Biochemist: The target is a DUF4398 domain-containing protein, or possibly one domain of it: MSIRWMMAAGLAALTLSGCASNDPAPLEQMRLTEQALEQAKAVGATDDVAELKLAQDKYAAAQIAMTAESYKKARLLAEQAELDARLAESKVLTQKSKDQLGELDKSLKRLRKQLGETD

The starting binder is an antibody Fv, numbered sequentially along each chain: VH: QVHLVQSGAEVKKPGASVKVSCKASGYNFGFYFIHWVRQAPGQRLEWMGWIFYLGEVTRYSQKFQDRVTITRDTSASTAYMELSSLRSEDTAVYYCALDLLGKEPGGRMIWGQGTMVTVSS VL: DIVMTQSPDSLAVSLGERATINCKSSQNLLNEETGKGALAWYQQKPGQPPKLLFYWASNRASGVPDRFSGSGSGTDFTLTISSLQAEDVAVYYCHQFKSVSMTFGGGTKVEIK

In silico complex, binder last:
Amino acid sequence: MSIRWMMAAGLAALTLSGCASNDPAPLEQMRLTEQALEQAKAVGATDDVAELKLAQDKYAAAQIAMTAESYKKARLLAEQAELDARLAESKVLTQKSKDQLGELDKSLKRLRKQLGETD
Amino acid sequence: QVHLVQSGAEVKKPGASVKVSCKASGYNFGFYFIHWVRQAPGQRLEWMGWIFYLGEVTRYSQKFQDRVTITRDTSASTAYMELSSLRSEDTAVYYCALDLLGKEPGGRMIWGQGTMVTVSS
Amino acid sequence: DIVMTQSPDSLAVSLGERATINCKSSQNLLNEETGKGALAWYQQKPGQPPKLLFYWASNRASGVPDRFSGSGSGTDFTLTISSLQAEDVAVYYCHQFKSVSMTFGGGTKVEIK
């Protein structure tokens, strides 16, 4: 059996679990996406973070798909929005870590100056 | 079961605003939509807009988008529709309707009792 | 917006006779995920809010009598009352939920002849 068959079987299993003709409303995924958006905002993400804006737009599009009962589309958009929101959170946390390292570097330079050291 | 109770009838003068409330009970806060639909005497049902109750996303009919604002208060389980710059042709019964998002196929939308708004000089 | 056109505007039918109400949409209402038309039928009696009769064109809502049937697909849909009863006097509306801007037909007033 080739790798193509195993990949196709894996893909078919994923599609069957999430893409059946009687898909339920993706209420748990919508909740996860809302939580991810709140978490990104809680760490300080604003609309200036591109991934936060993308997440918000996709989440709004998912809500629109819910009104048409296009639940596969709503699920996919909400999943993408969650991932974008989590990426926005990670970018903000990374920038905070970079800022902390910058403050430490400034503190080390001040200490060296106090001790009479030249660069 | 889920019930929608709307605020009482209102009489307004042209140029004023009206704010109609729609309280949901018997349903947990969840992911659902509240629609607003009006019906002038002898006329068809006319969709005005919706709000995703727990989110900030609203959609308005093109006809009403300049004058309608739909909001909600999650602590009070209540949605609001405010229509400004009222005219005599805005005299109608205003309904809220809850979209349960497929949780109850036979109860796809649950309607409030309606609020009569009369605009007269 | 998807325009919903109902015919006739009014219909007078003798008790026990068939009433047929047609609804035509300006666009195909097929939902590609469900394979069904995104159309609902509502009944509205005087002084009452609308009551759901059918969703997805032909799916009967709870408590709707067997004499009612919904059919159709694409752009053409039909509501039929096989044997009109006195309590069926109402205005009937079709309603599309294919697009975000939900729209209703103009209504069909059903009366006893």

What does the site look like?

Structural biologist: It is mostly helical, with target Leu27 to Glu34 on one stretch, Tyr59 to Ala68 on another, and a short Glu69–Ser70 loop leading into Tyr71, Lys72 and Lys73. All structures and binding outcomes here are computed, not measured.

Biochemist: The first step is light-chain E33D. Glu33 packs against target Ser70 and Lys72 and hydrogen-bonds to the backbone of Tyr71, Lys72 and Lys73. How does predicted engagement change?

Structural biologist: It weakens greatly, and no reliable pose emerges. Aspartate is a methylene shorter, so it may struggle to reach that backbone in this design.

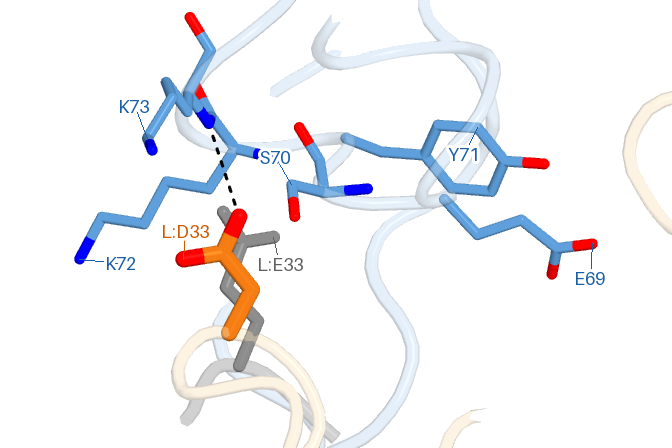
Light-chain E33D beside target Glu69 to Lys73, with the old side chain gray, the new one orange and target residues blue. Each close-up shows one of several predicted models, with close polar atoms joined by dashes; the text goes by what most predictions agree on, which may be fewer bonds.

Biochemist: Now light-chain E33D comes with heavy-chain V57L, in CDR-H2, where valine rests on target Gln63. Is modelled binding tightened or loosened?

Structural biologist: Loosened, by the look of it, again without a trustworthy pose. Leucine's own effect is unclear, and the starting design remains the current lead.

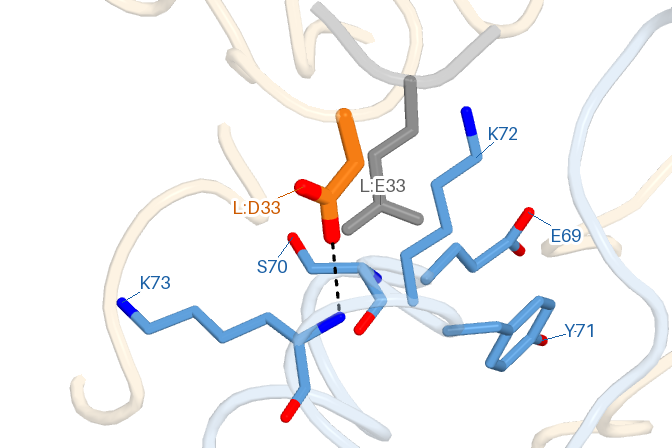
Light-chain E33D near target Glu69 to Lys73.

Biochemist: Heavy-chain Phe31, in CDR-H1, lies against target Leu27, Met30 and Arg31. Is F31Y predicted to bind more strongly?

Structural biologist: No, about equally, so it is not kept. Tyrosine holds Leu27 and Arg31 but loses Met30, and its hydroxyl finds no evident partner.

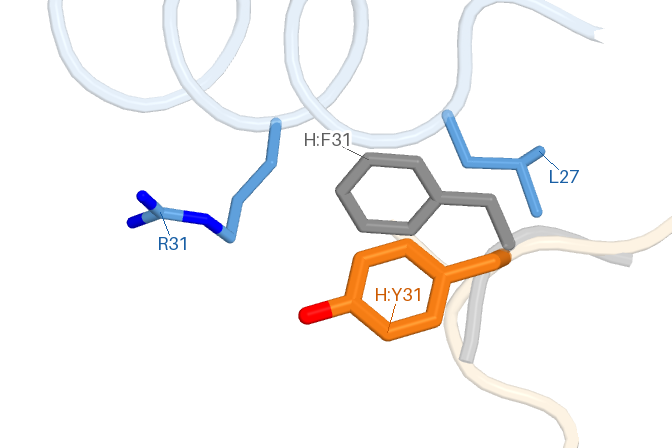
Heavy-chain F31Y with target Leu27 and Arg31, the old binder laid onto the new pose.

Biochemist: Next come heavy-chain F33Y and R108N. Phe33 covers target Gln63, Met66 and Thr67, while Arg108 has no steady contact. Is this variant computed to be worse?

Structural biologist: Yes, far worse, and it cannot be placed reliably. The added hydroxyl might crowd the helix, or losing the arginine might disturb CDR-H3.

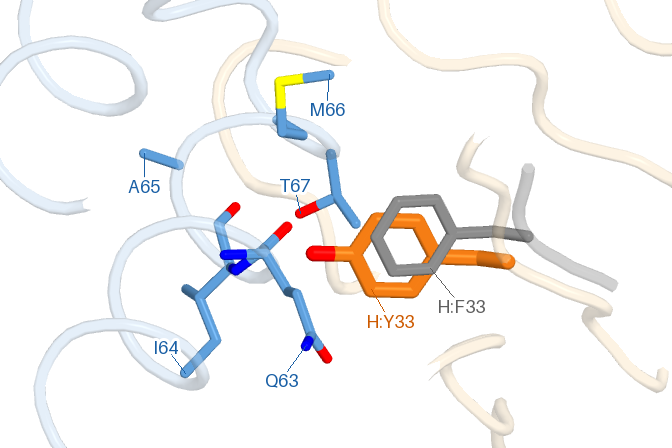
Heavy-chain F33Y, laid onto the earlier pose, with target Gln63 to Thr67.

Biochemist: Take heavy-chain R108L with light-chain N31S. Asn31 hydrogen-bonds to target Ser70 and the Ala68 backbone. Any predicted benefit?

Structural biologist: None. The pair is a large liability and leaves the pose uncertain. Serine may be too short for those bonds, but Arg108 changes too, so neither replacement is singled out.

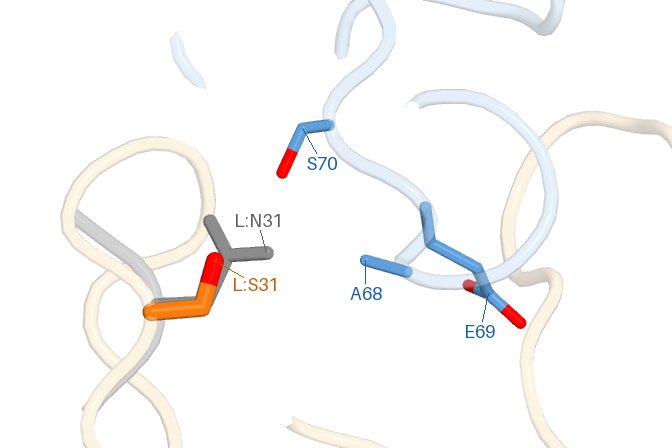
Light-chain N31S, laid onto the earlier pose, with target Ala68, Glu69 and Ser70.

Biochemist: What do heavy-chain L54G and D99Q do to predicted engagement? Leu54 grazes target Glu34, and Asp99, in CDR-H3, has no lasting contact.

Structural biologist: They strengthen it, and this becomes the current lead. Gly54 only brushes Glu34 and Tyr59, while Gln99 hydrogen-bonds to the target's Thr67 backbone. A longer, neutral side chain can donate a bond that aspartate cannot, which plausibly helps, though the glycine may contribute.

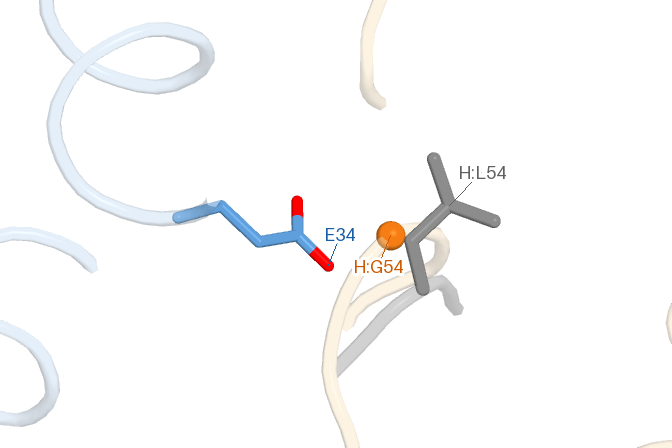
Heavy-chain L54G near target Glu34.

Biochemist: Within heavy-chain CDR-H3, consider E104P and G107R. Glu104 has no steady partner, and the Gly107 backbone bonds to target Glu69. Tighter or looser in the model?

Structural biologist: Tighter, it appears, and both are carried forward. Arg107 keeps that bond and adds one to the Thr67 backbone. Heavy-chain Phe31 gains target Glu34, while light-chain Asn31 loses its Ala68 bond. Pro104 makes no stable contact but may stiffen the loop, so either replacement could matter.

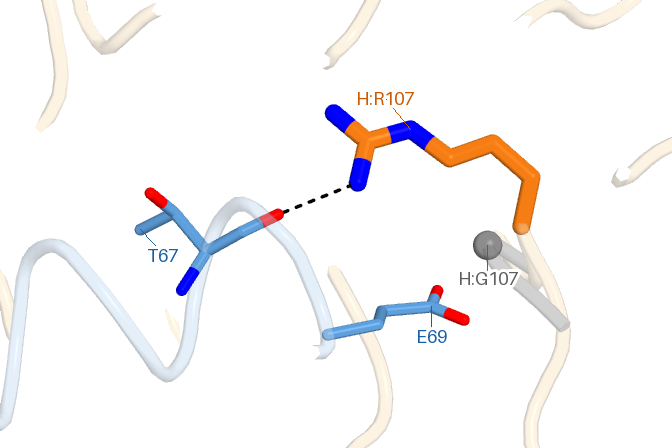
Heavy-chain G107R with target Thr67 and Glu69.

Biochemist: Heavy-chain Phe52 sits on target Met30 and Gln63, and light-chain Phe97 on Ala68. Does F52M with F97A give a stronger predicted binder?

Structural biologist: No, a much weaker one. Met52 retains only Gln63, and Ala97 hardly reaches Ala68. Light-chain Asn31 recovers its Ala68 bond, but light-chain Trp56 loses its bond to target Glu69, and heavy-chain Phe31 leaves Glu34. Removing both rings probably costs too much nonpolar packing.

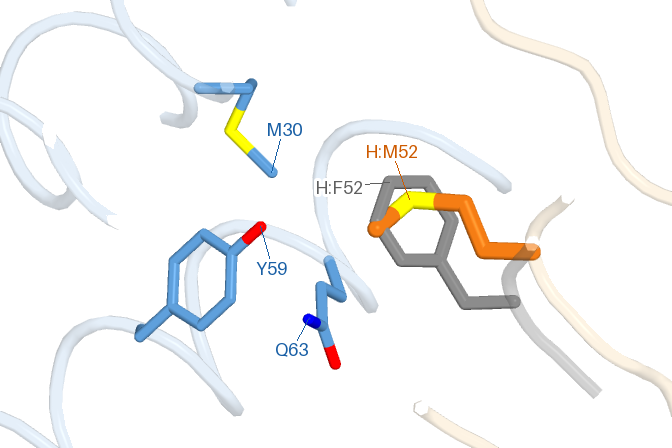
Heavy-chain F52M with target Met30, Tyr59 and Gln63.

Biochemist: What about heavy-chain F52H, at that same Met30 and Gln63 contact, with light-chain E33A, at the glutamate holding the Tyr71 to Lys73 backbone? Is predicted binding worse?

Structural biologist: Yes, far worse. His52 hydrogen-bonds to Gln63 but gives up Met30. Ala33 merely skims target Asn22, and the bond from light-chain Trp56 to Glu69 disappears. The new polar contact apparently cannot repay those losses.

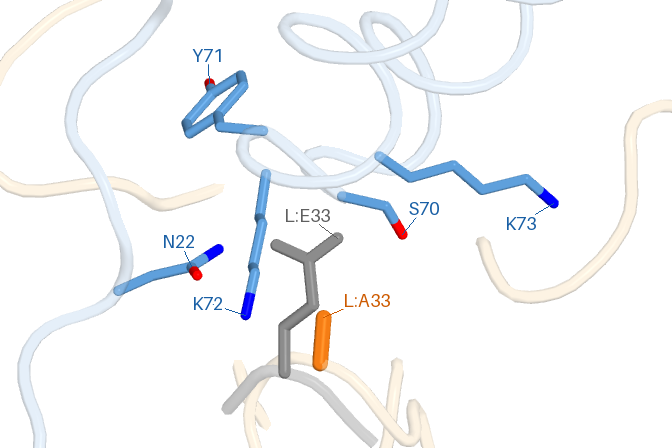
Light-chain E33A with target Asn22 and Ser70 to Lys73.

Biochemist: Is there a computed benefit from heavy-chain F33T alone, replacing the ring over target Gln63, Met66 and Thr67?

Structural biologist: Yes, and it becomes the current lead. Thr33 packs against Thr67 and hydrogen-bonds to it. Nearby in the heavy chain, Phe52 gains Met66, Gln99 settles against Thr67, and the Val57 backbone bonds to Gln63. Heavy-chain Leu101 loses Leu27, and light-chain Val100 loses its packing on Ile64. A small polar residue seems to let its neighbours close in on the helix.

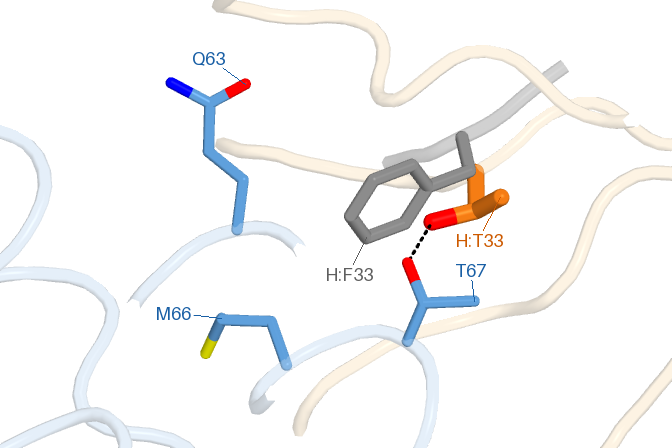
Heavy-chain F33T with target Gln63, Met66 and Thr67.

Biochemist: Now light-chain N31S and E33D come together. Asn31 bonds to target Ser70. Glu33 holds the Tyr71 to Lys73 backbone, pairs backbone to backbone with Ser21, and lies near the like-charged Asp23. How does modelled engagement respond?

Structural biologist: It is about unchanged, so neither is kept. Ser31 scarcely touches Ser70, and Asp33 bonds to Tyr71 and Lys72 but loses Lys73 and Ser21. However, the Asp23 clash of charges goes, and heavy-chain Arg107 forms a salt bridge with Glu69. These gains, with the improved heavy chain, may explain why aspartate is tolerated here.

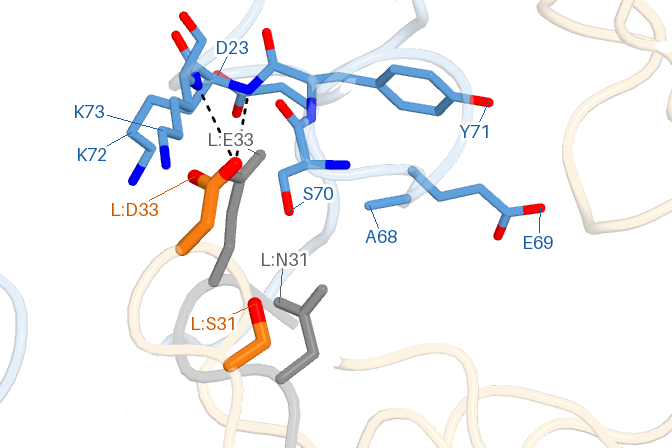
Light-chain E33D and N31S with target Asp23 and Ala68 to Lys73.

Biochemist: Heavy-chain Glu56 glances off target Gln63, and Leu101 packs against Met66. With E56G and L101P, does predicted binding tighten or loosen?

Structural biologist: It looks tighter, and both join the current lead. Gly56 remains peripheral, while Pro101 packs against Leu27 instead of Met66. Proline may hold CDR-H3 in a useful shape, although removing the acidic side chain could also help.

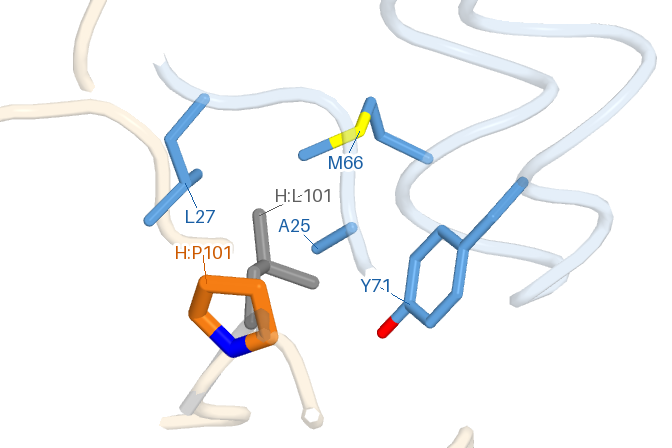
Heavy-chain L101P with target Ala25, Leu27, Met66 and Tyr71.

Biochemist: Heavy-chain Val57 now contacts target Ala60 and Gln63, and light-chain Val100 just reaches Ile64. Is V57L with V100E predicted to be stronger?

Structural biologist: No, equivalent, and the current lead stays. Both new side chains pack against Ile64, and light-chain Met102 gains Thr67. But heavy-chain Arg59 loses Ile64, Phe31 loses Leu27, and Lys103 loses Pro24. The extra bulk seems only to redistribute contacts.

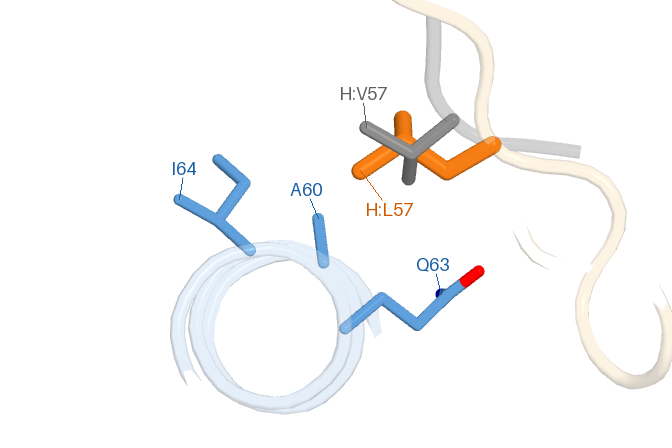
Heavy-chain V57L with target Ala60, Gln63 and Ile64.

Biochemist: In light-chain CDR-L3, neither Phe97 nor Ser99 has a steady contact at this point. Do F97Y and S99P worsen computed binding?

Structural biologist: No, it is much the same, and they are not adopted. Tyr97 grazes target Ala68 and Pro99 packs against it, perhaps offset by light-chain Trp56 losing its Glu69 bond.

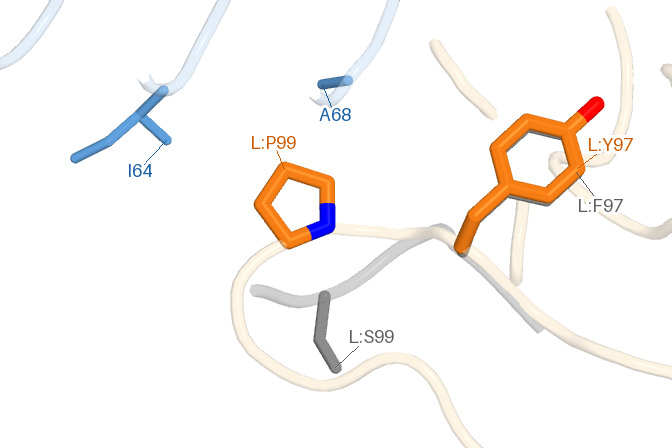
Light-chain S99P and F97Y with target Ile64 and Ala68.

Biochemist: Light-chain Thr34, in CDR-L1, lightly touches target Ser21 and Glu69. Any predicted benefit from T34V?

Structural biologist: No benefit, no harm. The similarly shaped valine brushes those residues and Ala20, suggesting the hydroxyl matters little here.

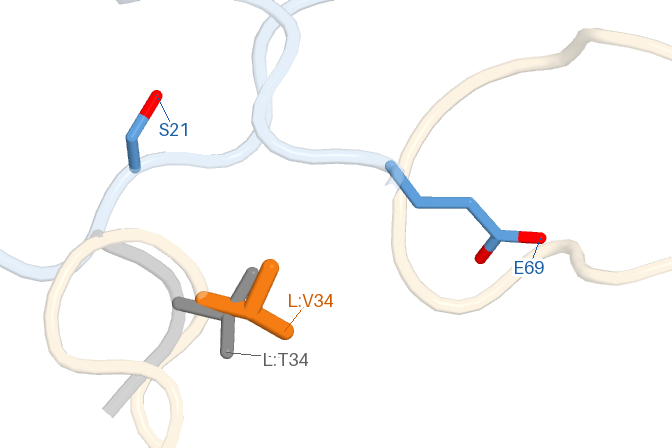
Light-chain T34V with target Ser21 and Glu69.

Biochemist: Which design comes out best overall?

Structural biologist: The one with heavy-chain F33T, L54G, E56G, D99Q, L101P, E104P and G107R and the original light chain. It is predicted to bind far better than the start, with a confidently modelled interface.

Its sequence is: VH: QVHLVQSGAEVKKPGASVKVSCKASGYNFGFYTIHWVRQAPGQRLEWMGWIFYGGGVTRYSQKFQDRVTITRDTSASTAYMELSSLRSEDTAVYYCALQLPGKPPGRRMIWGQGTMVTVSS VL: DIVMTQSPDSLAVSLGERATINCKSSQNLLNEETGKGALAWYQQKPGQPPKLLFYWASNRASGVPDRFSGSGSGTDFTLTISSLQAEDVAVYYCHQFKSVSMTFGGGTKVEIK

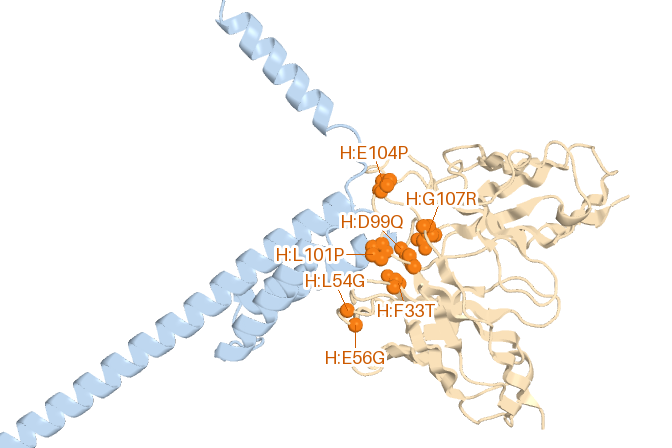
The final complex, with the target pale blue, the binder pale orange and side chains that differ from the start as orange spheres.

Biochemist: So what does this target want from a binder?

Structural biologist: The predictions favor small or flexible polar partners around target Thr67, namely heavy-chain Thr33 and Gln99, with aromatic packing alongside. Heavy-chain Phe31 covers Leu27 to Glu34, Trp50 covers Ile64 and Thr67, and Phe52 spans Met30, Gln63 and Met66. Valine suffices at heavy-chain 57.

In CDR-H3, they favor Pro101 against target Leu27 and Arg107 beside Glu69, with the Gly102 backbone bonding to Ala25 and Tyr71, although those replacements each arrive with a partner. On the light chain, Asn31 and Trp56 hydrogen-bond to the target's Ser70 and Glu69, and glutamate at 33 is the safest way to hold the Tyr71 to Lys73 backbone.

They argue against a bulky ring at heavy-chain 33 and against shortening light-chain Glu33 without support elsewhere. Replacing heavy-chain Phe52 or Arg108 also looks risky, though the evidence comes only from paired changes. Extra contacts around target Ile64 and Ala68 bring no predicted gain when others are lost in exchange.